A nanobody against a Streptomyces 4Fe-4S Wbl-type domain-containing protein

Target sequence: MSRRDWRDQALCAQIDPDLFAPDVCNSATVREPKATCARCPVETTCLEDALTKELGLPPQMRSAIRGGKTPRERAAIDKTRHRPNAA

Starting nanobody sequence: DVQLVESGGGLVQAGGSLRLSCAASGFTVYHNNVYWGRQAPGKGREWVSGIKKGSDKTYYASSVKGRFTISRDNAKNTLYLQMNNLKPEDTALYYCATFIQSGHHPYYEYQYWGQGTQVTVSS

Predicted structure:
Amino acid sequence: MSRRDWRDQALCAQIDPDLFAPDVCNSATVREPKATCARCPVETTCLEDALTKELGLPPQMRSAIRGGKTPRERAAIDKTRHRPNAA
Amino acid sequence: DVQLVESGGGLVQAGGSLRLSCAASGFTVYHNNVYWGRQAPGKGREWVSGIKKGSDKTYYASSVKGRFTISRDNAKNTLYLQMNNLKPEDTALYYCATFIQSGHHPYYEYQYWGQGTQVTVSS
Repeated sequence: MSRRDWRDQALCAQIDPDLFAPDVCNSATVREPKATCARCPVETTCLEDALTKELGLPPQMRSAIRGGKTPRERAAIDKTRHRPNAA
Repeated sequence: DVQLVESGGGLVQAGGSLRLSCAASGFTVYHNNVYWGRQAPGKGREWVSGIKKGSDKTYYASSVKGRFTISRDNAKNTLYLQMNNLKPEDTALYYCATFIQSGHHPYYEYQYWGQGTQVTVSS
């Protein structure tokens, strides 16, 4: 709990939360939530919050569209960022 | 208050078995995604196994699939990890964790984890 919560600026706070947690992520179900996130002043903050909390989790253990990205997309970003380095 | 308390760790020879327990309070293990992770000395945290909320669907990291089994006892509000055919590379601090939604929007989701239980596998 922070003194200044970035979530208070999220555009989706005034929208049905079920739109951001569809049962199936496909082109039809992700269209509106992704468009909303693209206009959101805290889009990047939301995405980074999700990536930090979900580090190492498979897509099946991630939830919702966060920062304009689906669980599958966030898992892919995570793999790209955290490839093991050669010694 | 959310609390996760792991137990069952110890020293075991390679090829041996251990069963870890995670006693949960302040939330219901059935209604939240719950998982085990581990952290070996000098390495980052590694996800091990999880159970999807509201279901019996289980998932495993490739490094432990076929050797480890995650289970949940909803009546005891407890998560388990049965570890068989243990290898020295399984040596780590094992912790259970959950995501809890504190509100009606997905971004009010918070992560909680326990202090962990040490598993040491000797060759």

The target was a 4Fe-4S Wbl-type domain-containing protein from Streptomyces, possibly just one domain of it. All the structures and binding outcomes described here came from computation, and none was measured. Residues are numbered sequentially along each chain rather than by an antibody convention.

In the starting model the site fell into two patches. One was the target's stretch from Lys53 to Met61, where Leu57, Pro58 and Met61 offered a nonpolar surface. The binder covered it with Asn33 and Tyr35 of CDR1, framework Trp47, Lys52 and Tyr59 of CDR2, and Phe99 and Glu109 of CDR3. The other patch comprised target Arg7, Ala10, Cys12, Ala13, Pro17 and Ala64, and met the binder's CDR3 from His105 to Tyr108. Each mutant was made from the current lead, initially the starting nanobody, and compared with it.

1. Y35D/H104Y was far inferior to the starting design by the score. Binder Tyr35 had rested against target Leu57, while binder His104 had only grazed target Pro17. The mutant could not be placed reliably, so its contacts were unknown. Putting a carboxylate where a ring had covered a leucine was a plausible cause, but the two swaps were not separated, and both were dropped.

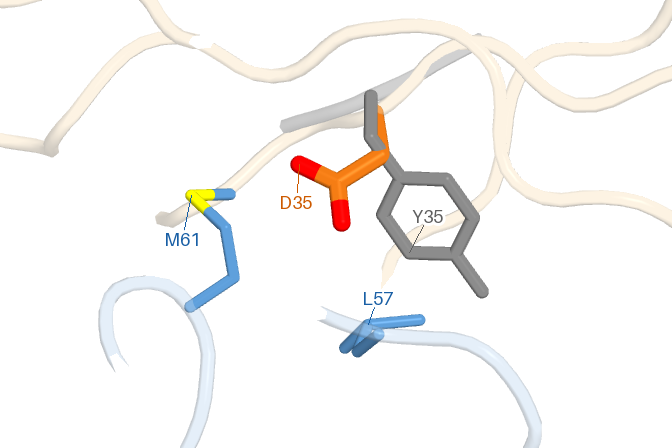
Y35D, laid onto the earlier design's pose, with the old side chain in gray, the new one in orange, and target Leu57 and Met61 in blue. These views use one predicted model apiece and draw its polar contacts as dashes; the discussion ignores those that don't recur across predictions.

2. Y108I came out about level with the current lead and was not kept. The binder's tyrosine had packed against target Arg7 alone, whereas the isoleucine, in a shifted pose, also reached target Trp6, Cys46 and Arg66. A few contacts appeared elsewhere, but binder His105 lost its hydrogen bond to the target Cys12 backbone and its packing with Ala13 and Pro17. The gains and losses may simply have cancelled.

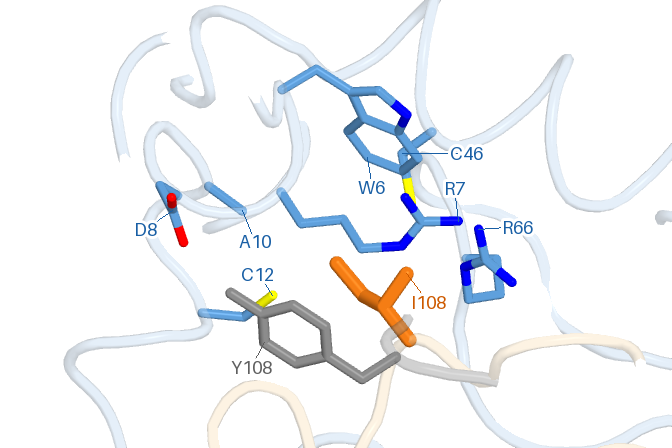
Y108I among target residues including Trp6, Arg7, Cys46 and Arg66.

3. I51L made no real difference by the score, and Ile51 stayed. Both isomers had only marginal contact with target Met61, so this conservative CDR2 swap probably changed little that the target could sense.

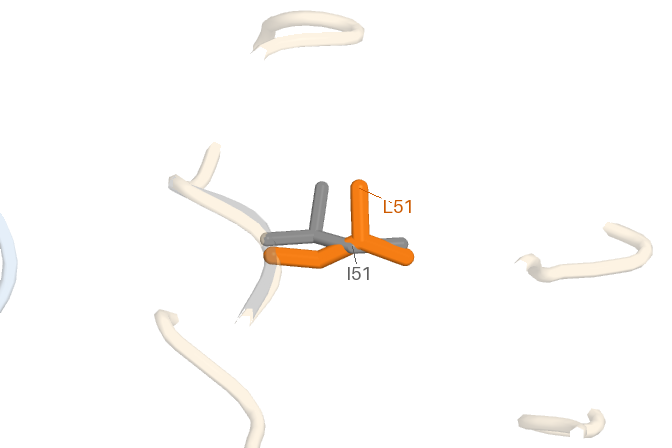
I51L, with no target residue near enough to be drawn.

4. The Y59N/F99D mutant was far inferior and was discarded. Binder Tyr59 had lain against target Gln60 and Met61, and binder Phe99 against target Lys53 and Leu57. With both rings replaced by short polar groups, no dependable pose emerged. The loss of so much cover over one patch was a likely explanation, although the share of each swap was unknown.

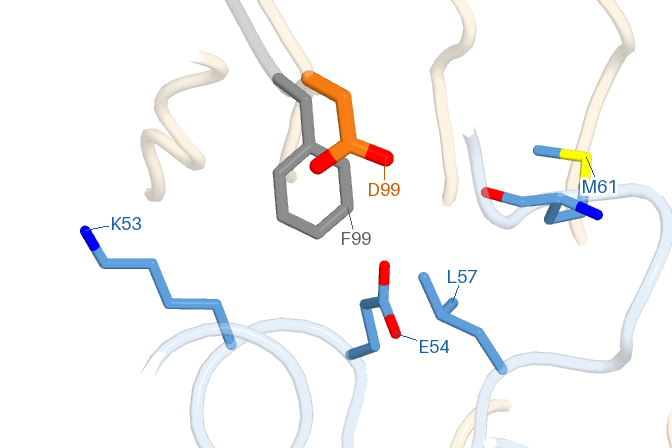
F99D with target Lys53, Glu54, Leu57 and Met61.

5. With V34L the score was essentially unchanged, and the starting design remained the current lead. Although it sat between two of the binder's contact residues, Asn33 and Tyr35, position 34 hardly reached target Met61 as either valine or leucine.

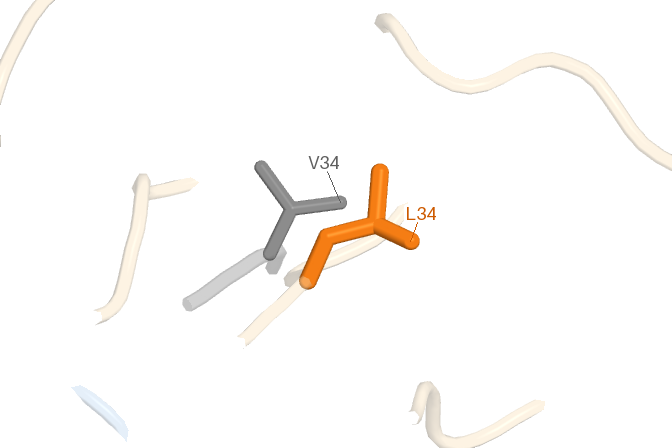
V34L in close-up, with no target residue within drawing range.

6. F99L was superior by the score and became the current lead. The phenylalanine had packed against target Lys53 and Leu57, whereas the leucine only brushed those residues and Glu54. Further along CDR3, binder Tyr107 gained target Trp6 and lost Ala13, and binder His105 gave up its hydrogen bond to the target Cys12 backbone. These contacts did not explain the improvement. Perhaps a smaller side chain that was still nonpolar let the loop settle more comfortably.

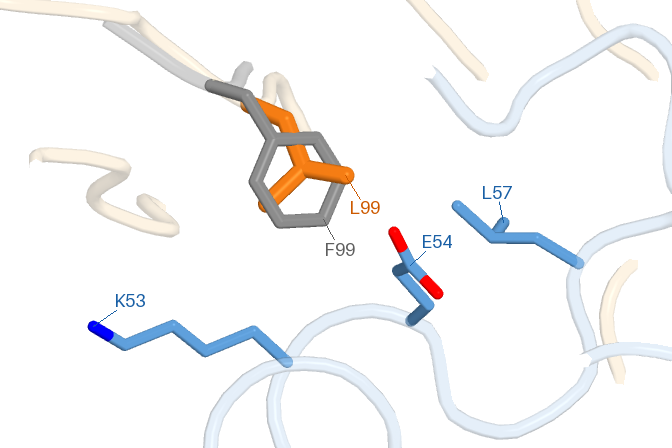
F99L beside target Lys53, Glu54 and Leu57.

7. L99E proved inferior to the current lead, so Leu99 was retained. The leucine had sat lightly against target Lys53, Glu54 and Leu57, and the glutamate mutant gave no trustworthy pose. Target Lys53 might have looked like a salt-bridge partner, but an acid here would also have been near the negative Glu54 and the nonpolar Leu57, which probably outweighed any attraction.

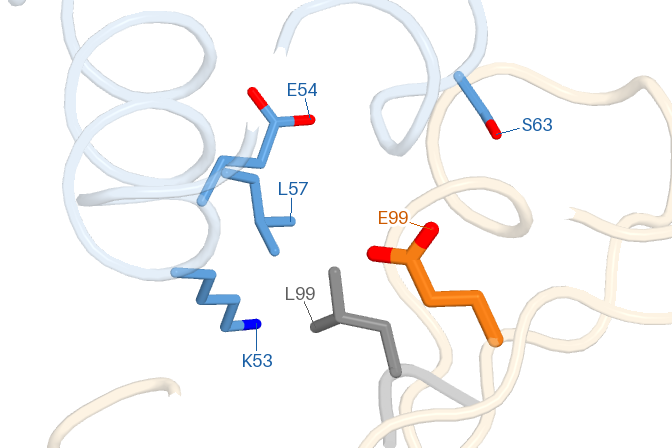
L99E with target Lys53, Glu54, Leu57 and Ser63.

8. By the score, G50N/Y59W was inferior, and neither swap was carried forward. In the current lead, binder Gly50 lay just within reach of target Met61, and binder Tyr59 leaned on target Gln60. The mutant's placement was too uncertain for contacts to be read. Both swaps added bulk to CDR2, so crowding was possible, but it could not be assigned to either one.

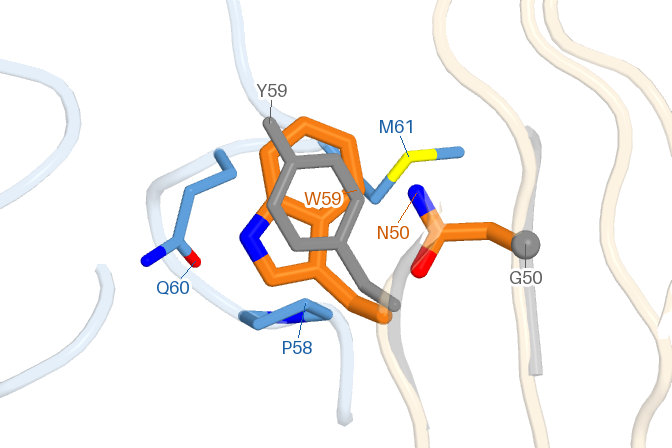
G50N/Y59W, laid onto the earlier design's pose, with target Pro58, Gln60 and Met61.

9. Y107F was on a par with the current lead, which kept its tyrosine. The phenylalanine preserved the packing against target Trp6, Arg7, Ala10 and Cys12, along with the hydrogen bond from its own backbone to Arg7. It also touched target Ala13, and binder His105 regained its bond to the target Cys12 backbone, without evident benefit. The tyrosine hydroxyl therefore seemed dispensable.

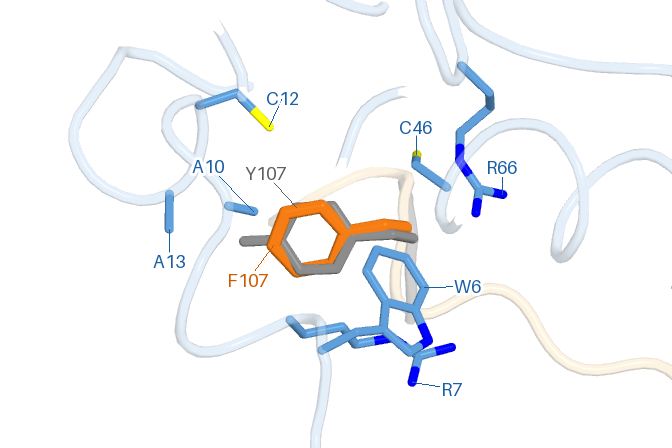
Y107F among target residues including Trp6, Arg7, Ala10, Cys12 and Ala13.

10. The Y35W mutant was superior by the score and took over as the current lead, now carrying Y35W/F99L. Binder Tyr35 had by this stage been in contact with both target Leu57 and Met61, and the tryptophan kept the same partners. The gain thus involved no new target residue. The broader indole presumably covered these two flexible, nonpolar side chains more completely than the phenol had.

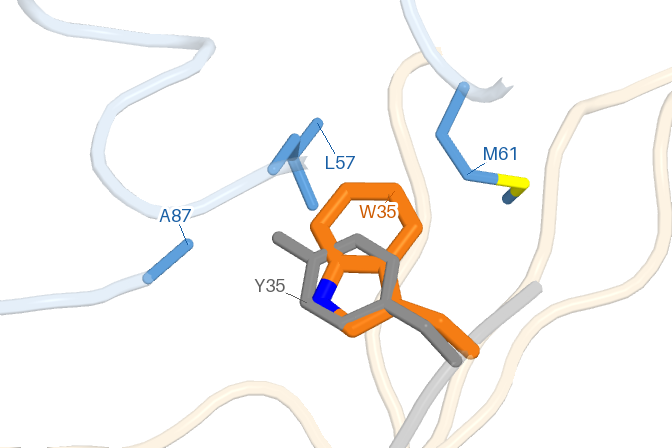
Y35W with target Leu57, Met61 and Ala87.

11. Y110P was inferior and was set aside. The tyrosine had only skimmed target Arg7 and Lys53, and the proline kept a slight contact with Lys53. The larger changes lay elsewhere in CDR3: binder Tyr107 lost its backbone hydrogen bond to target Arg7 and its contact with Ala10, and binder His105 came away from target Pro17. A new bond from the binder's Tyr108 backbone to target Lys53 did not compensate. Proline restricts the main chain, and it probably bent the loop away from its better fit.

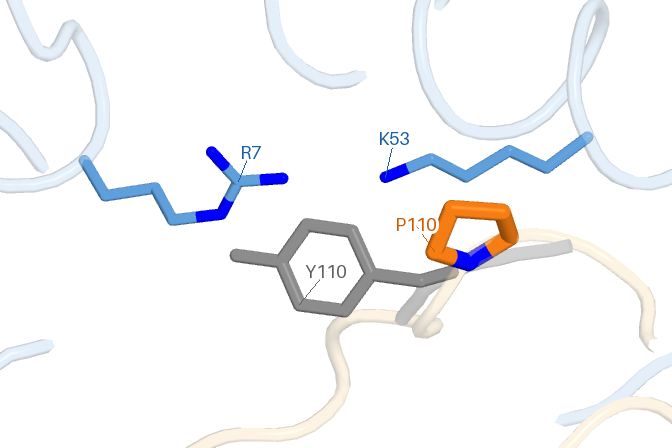
Y110P with target Arg7 and Lys53.

12. L99D gave a mutant far inferior by the score, leaving the current lead in place. There Leu99 packed against target Lys53, whereas the aspartate made only a glancing contact with target Met61. The salt bridge between binder Glu109 and target Arg66 also disappeared. Together with L99E, this single swap suggested that negative charge was unwelcome at position 99, perhaps because of the nearby target Glu54 and the cost of shielding a carboxylate from water.

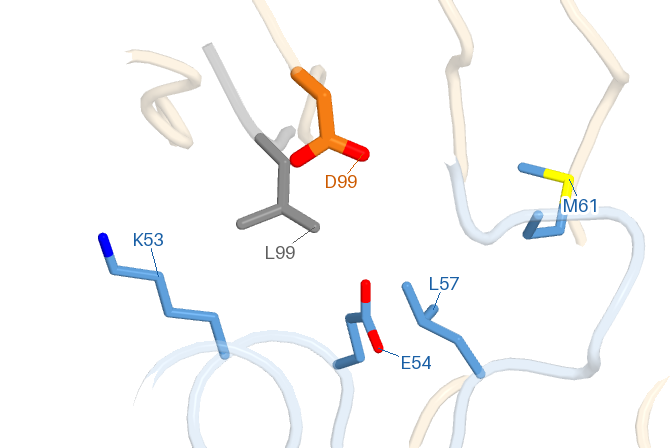
L99D with target Lys53, Glu54, Leu57 and Met61.

13. G50A was far inferior to the current lead and was not adopted. The glycine had scarcely touched target Met61, and the added methyl group packed directly against it. However, binder Trp35 lost its own contact with that methionine, and binder Tyr107 lost target Trp6. The space beside the glycine was apparently useful, perhaps because it let the methionine lie against the tryptophan.

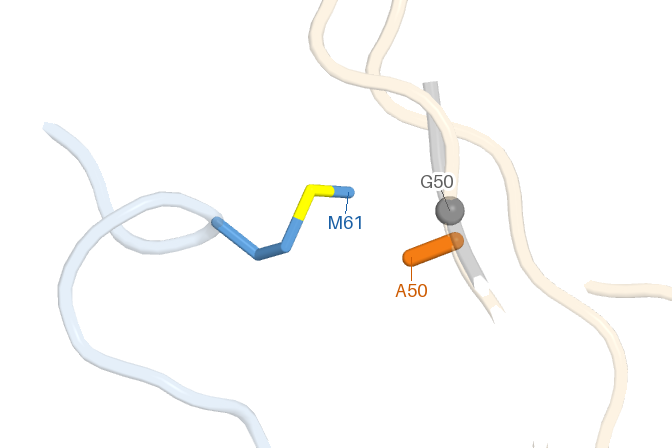
G50A next to target Met61.

14. Y107F, now made with Trp35 present, again scored about the same as the current lead. The ring kept its four target partners and added Ala13, and the backbone hydrogen bond to target Arg7 survived. Binder His105 picked up target Cys12, while binder Gln111 lost its packing against target Lys53. The hydroxyl had now appeared unimportant in two backgrounds, but removing it brought no advantage, and Tyr107 stayed.

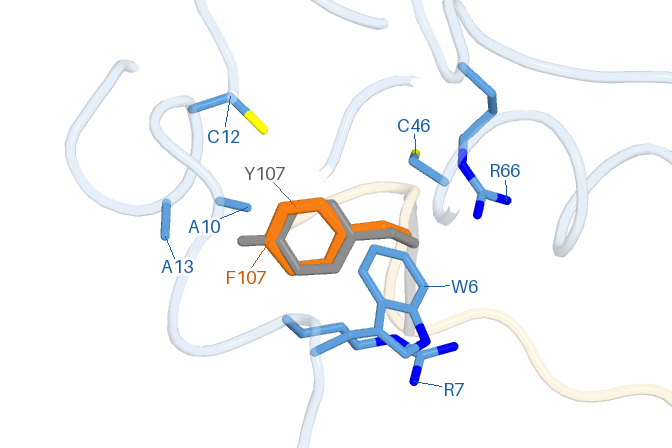
Y107F with target Trp6, Arg7, Ala10, Cys12, Ala13, Cys46 and Arg66.

15. Y108S/Q111L was superior by the score, and both swaps joined Y35W/F99L in the current lead. Binder Tyr108 had packed against target Arg7, which the serine hardly reached. Binder Gln111 had lain against target Lys53 and hydrogen-bonded to its backbone, and the leucine kept only the packing. The improvement thus came despite lost contacts. Leucine may have suited the lysine's aliphatic stem, or serine may have relieved strain in the loop, but neither swap was tested alone.

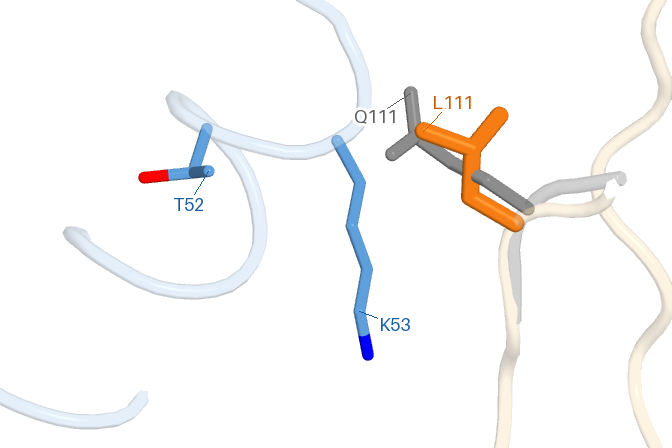
Q111L with target Thr52 and Lys53.

16. L111I turned out far inferior, so Leu111 was kept. The leucine had sat against target Lys53, whereas the isoleucine barely met it, and no other contact changes were seen. Isoleucine branches closer to the backbone, which may have held its bulk away from the lysine. The penalty was large for so small a visible change, and it suggested that shape mattered here beyond hydrophobicity.

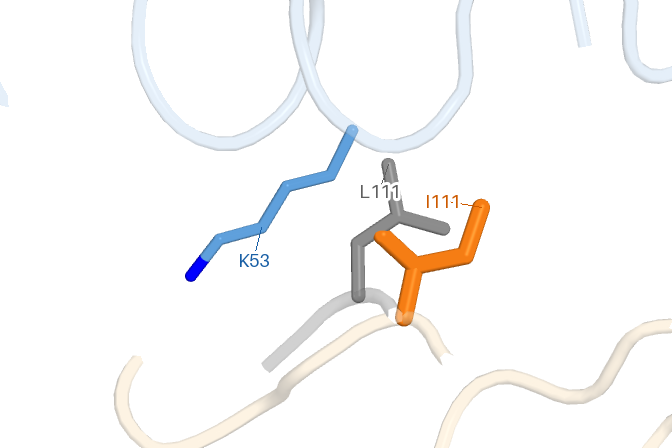
L111I beside target Lys53.

17. By the score, G50Y was far inferior, and the current lead stood. The ring packed against target Met61, which the glycine had only grazed, but two hydrogen bonds were lost: binder Asn33 to the target Met61 backbone, and binder Lys52 to the target Gln60 backbone. Binder Tyr59 also parted from Gln60. The tyrosine seemed to act as a wedge, touching the target while holding its neighbours off.

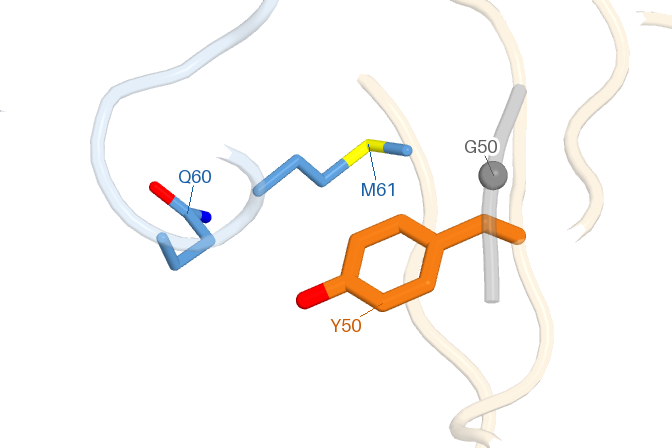
G50Y with target Gln60 and Met61.

18. The Y59L/H105I mutant was inferior to the current lead and went no further. Binder Leu59 kept the tyrosine's contact with target Gln60 but not with Met61. Binder His105 had hydrogen-bonded to the backbone of target Cys12 and Ile15 and packed against Ala13 and Pro17; isoleucine, whose side chain cannot make such bonds, merely brushed Pro17. Binder Pro106 traded target Ala64 for Cys12, and binder Lys52 lost its bond to target Gln60. Both patches were disturbed, so either swap could have been responsible.

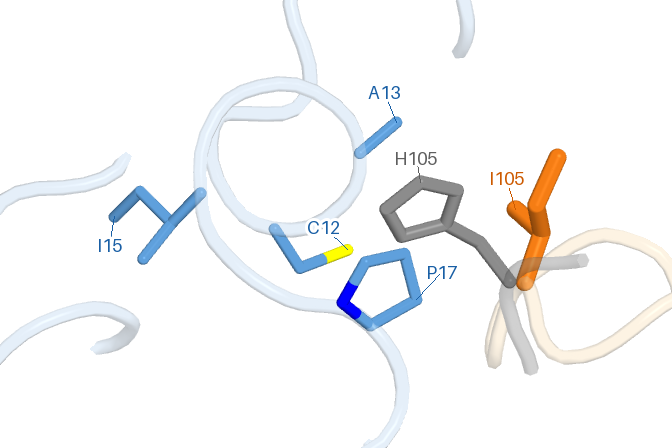
H105I with target Cys12, Ala13, Ile15 and Pro17.

19. G50H was far inferior by the score, and Gly50 remained. Like tyrosine, histidine turned the glycine's faint contact with target Met61 into direct packing, and the bonds from binder Asn33 and Lys52 to the target backbone again disappeared. Since a methyl group and two different rings had all fared badly, lack of room was a likelier explanation than any particular chemistry.

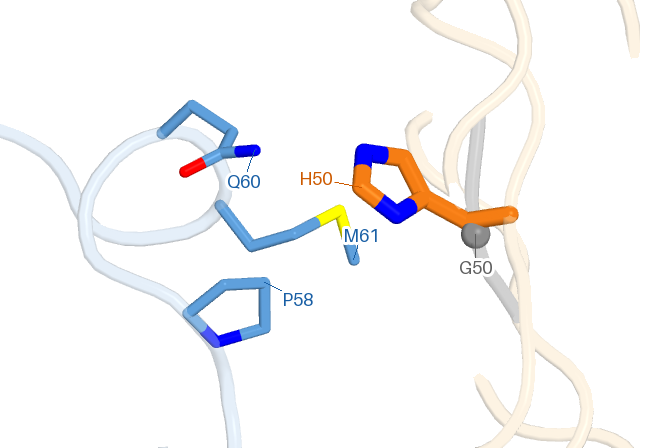
G50H with target Pro58, Gln60 and Met61.

The best design overall was mutant 15, which carried Y35W/F99L/Y108S/Q111L. It was far superior to the starting nanobody by the score, and its interface was predicted with moderate confidence.

Final nanobody sequence: DVQLVESGGGLVQAGGSLRLSCAASGFTVYHNNVWWGRQAPGKGREWVSGIKKGSDKTYYASSVKGRFTISRDNAKNTLYLQMNNLKPEDTALYYCATLIQSGHHPYSEYLYWGQGTQVTVSS

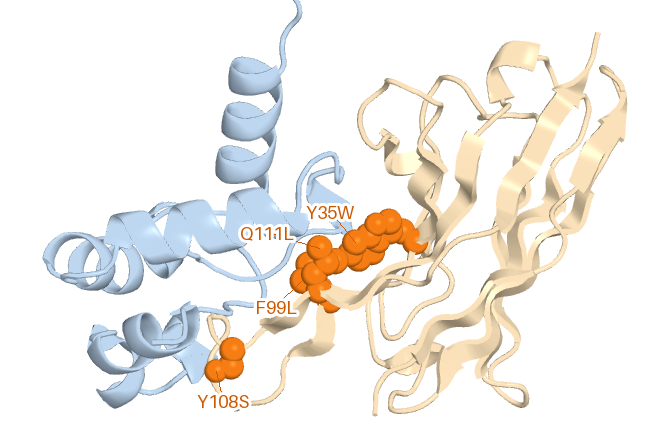
The whole final complex, with the target in pale blue, the binder in pale orange and the Y35W/F99L/Y108S/Q111L side chains as orange spheres.

Over target Leu57, Pro58 and Met61, the predictions favored an aromatic surface made of binder Trp35, Trp47 and Tyr59, with tryptophan preferred to tyrosine at 35. Binder Asn33 and Lys52 added hydrogen bonds to the target backbone at Met61 and Gln60. Binder positions 33, 47 and 52 were never varied, and 59 changed only in double mutants, so their importance rested mainly on the modelled contacts. Binder position 50 was best left as glycine, apparently to make room for the target's methionine.

Around target Lys53, the predictions favored leucine at binder position 99, and also at 111, where it arrived together with Ser108. On the other patch, the favored design had an aromatic ring at binder 107, where tyrosine and phenylalanine served about equally against target Trp6, Arg7, Ala10 and Cys12. Alongside it, binder His105 hydrogen-bonded to the target backbone, binder Pro106 lay against target Phe20 and Ala64, and binder Glu109 paired with target Arg66.

The binder swaps that the predictions disfavored were added bulk at 50, an acid at 99, proline at 110 and isoleucine at 111. Less certainly, since only double mutants tested them, they also argued against aspartate at 35 and against replacing Tyr59 or His105. Extra contacts alone were a poor guide, and the predictions favored side chains that fitted without displacing their neighbours.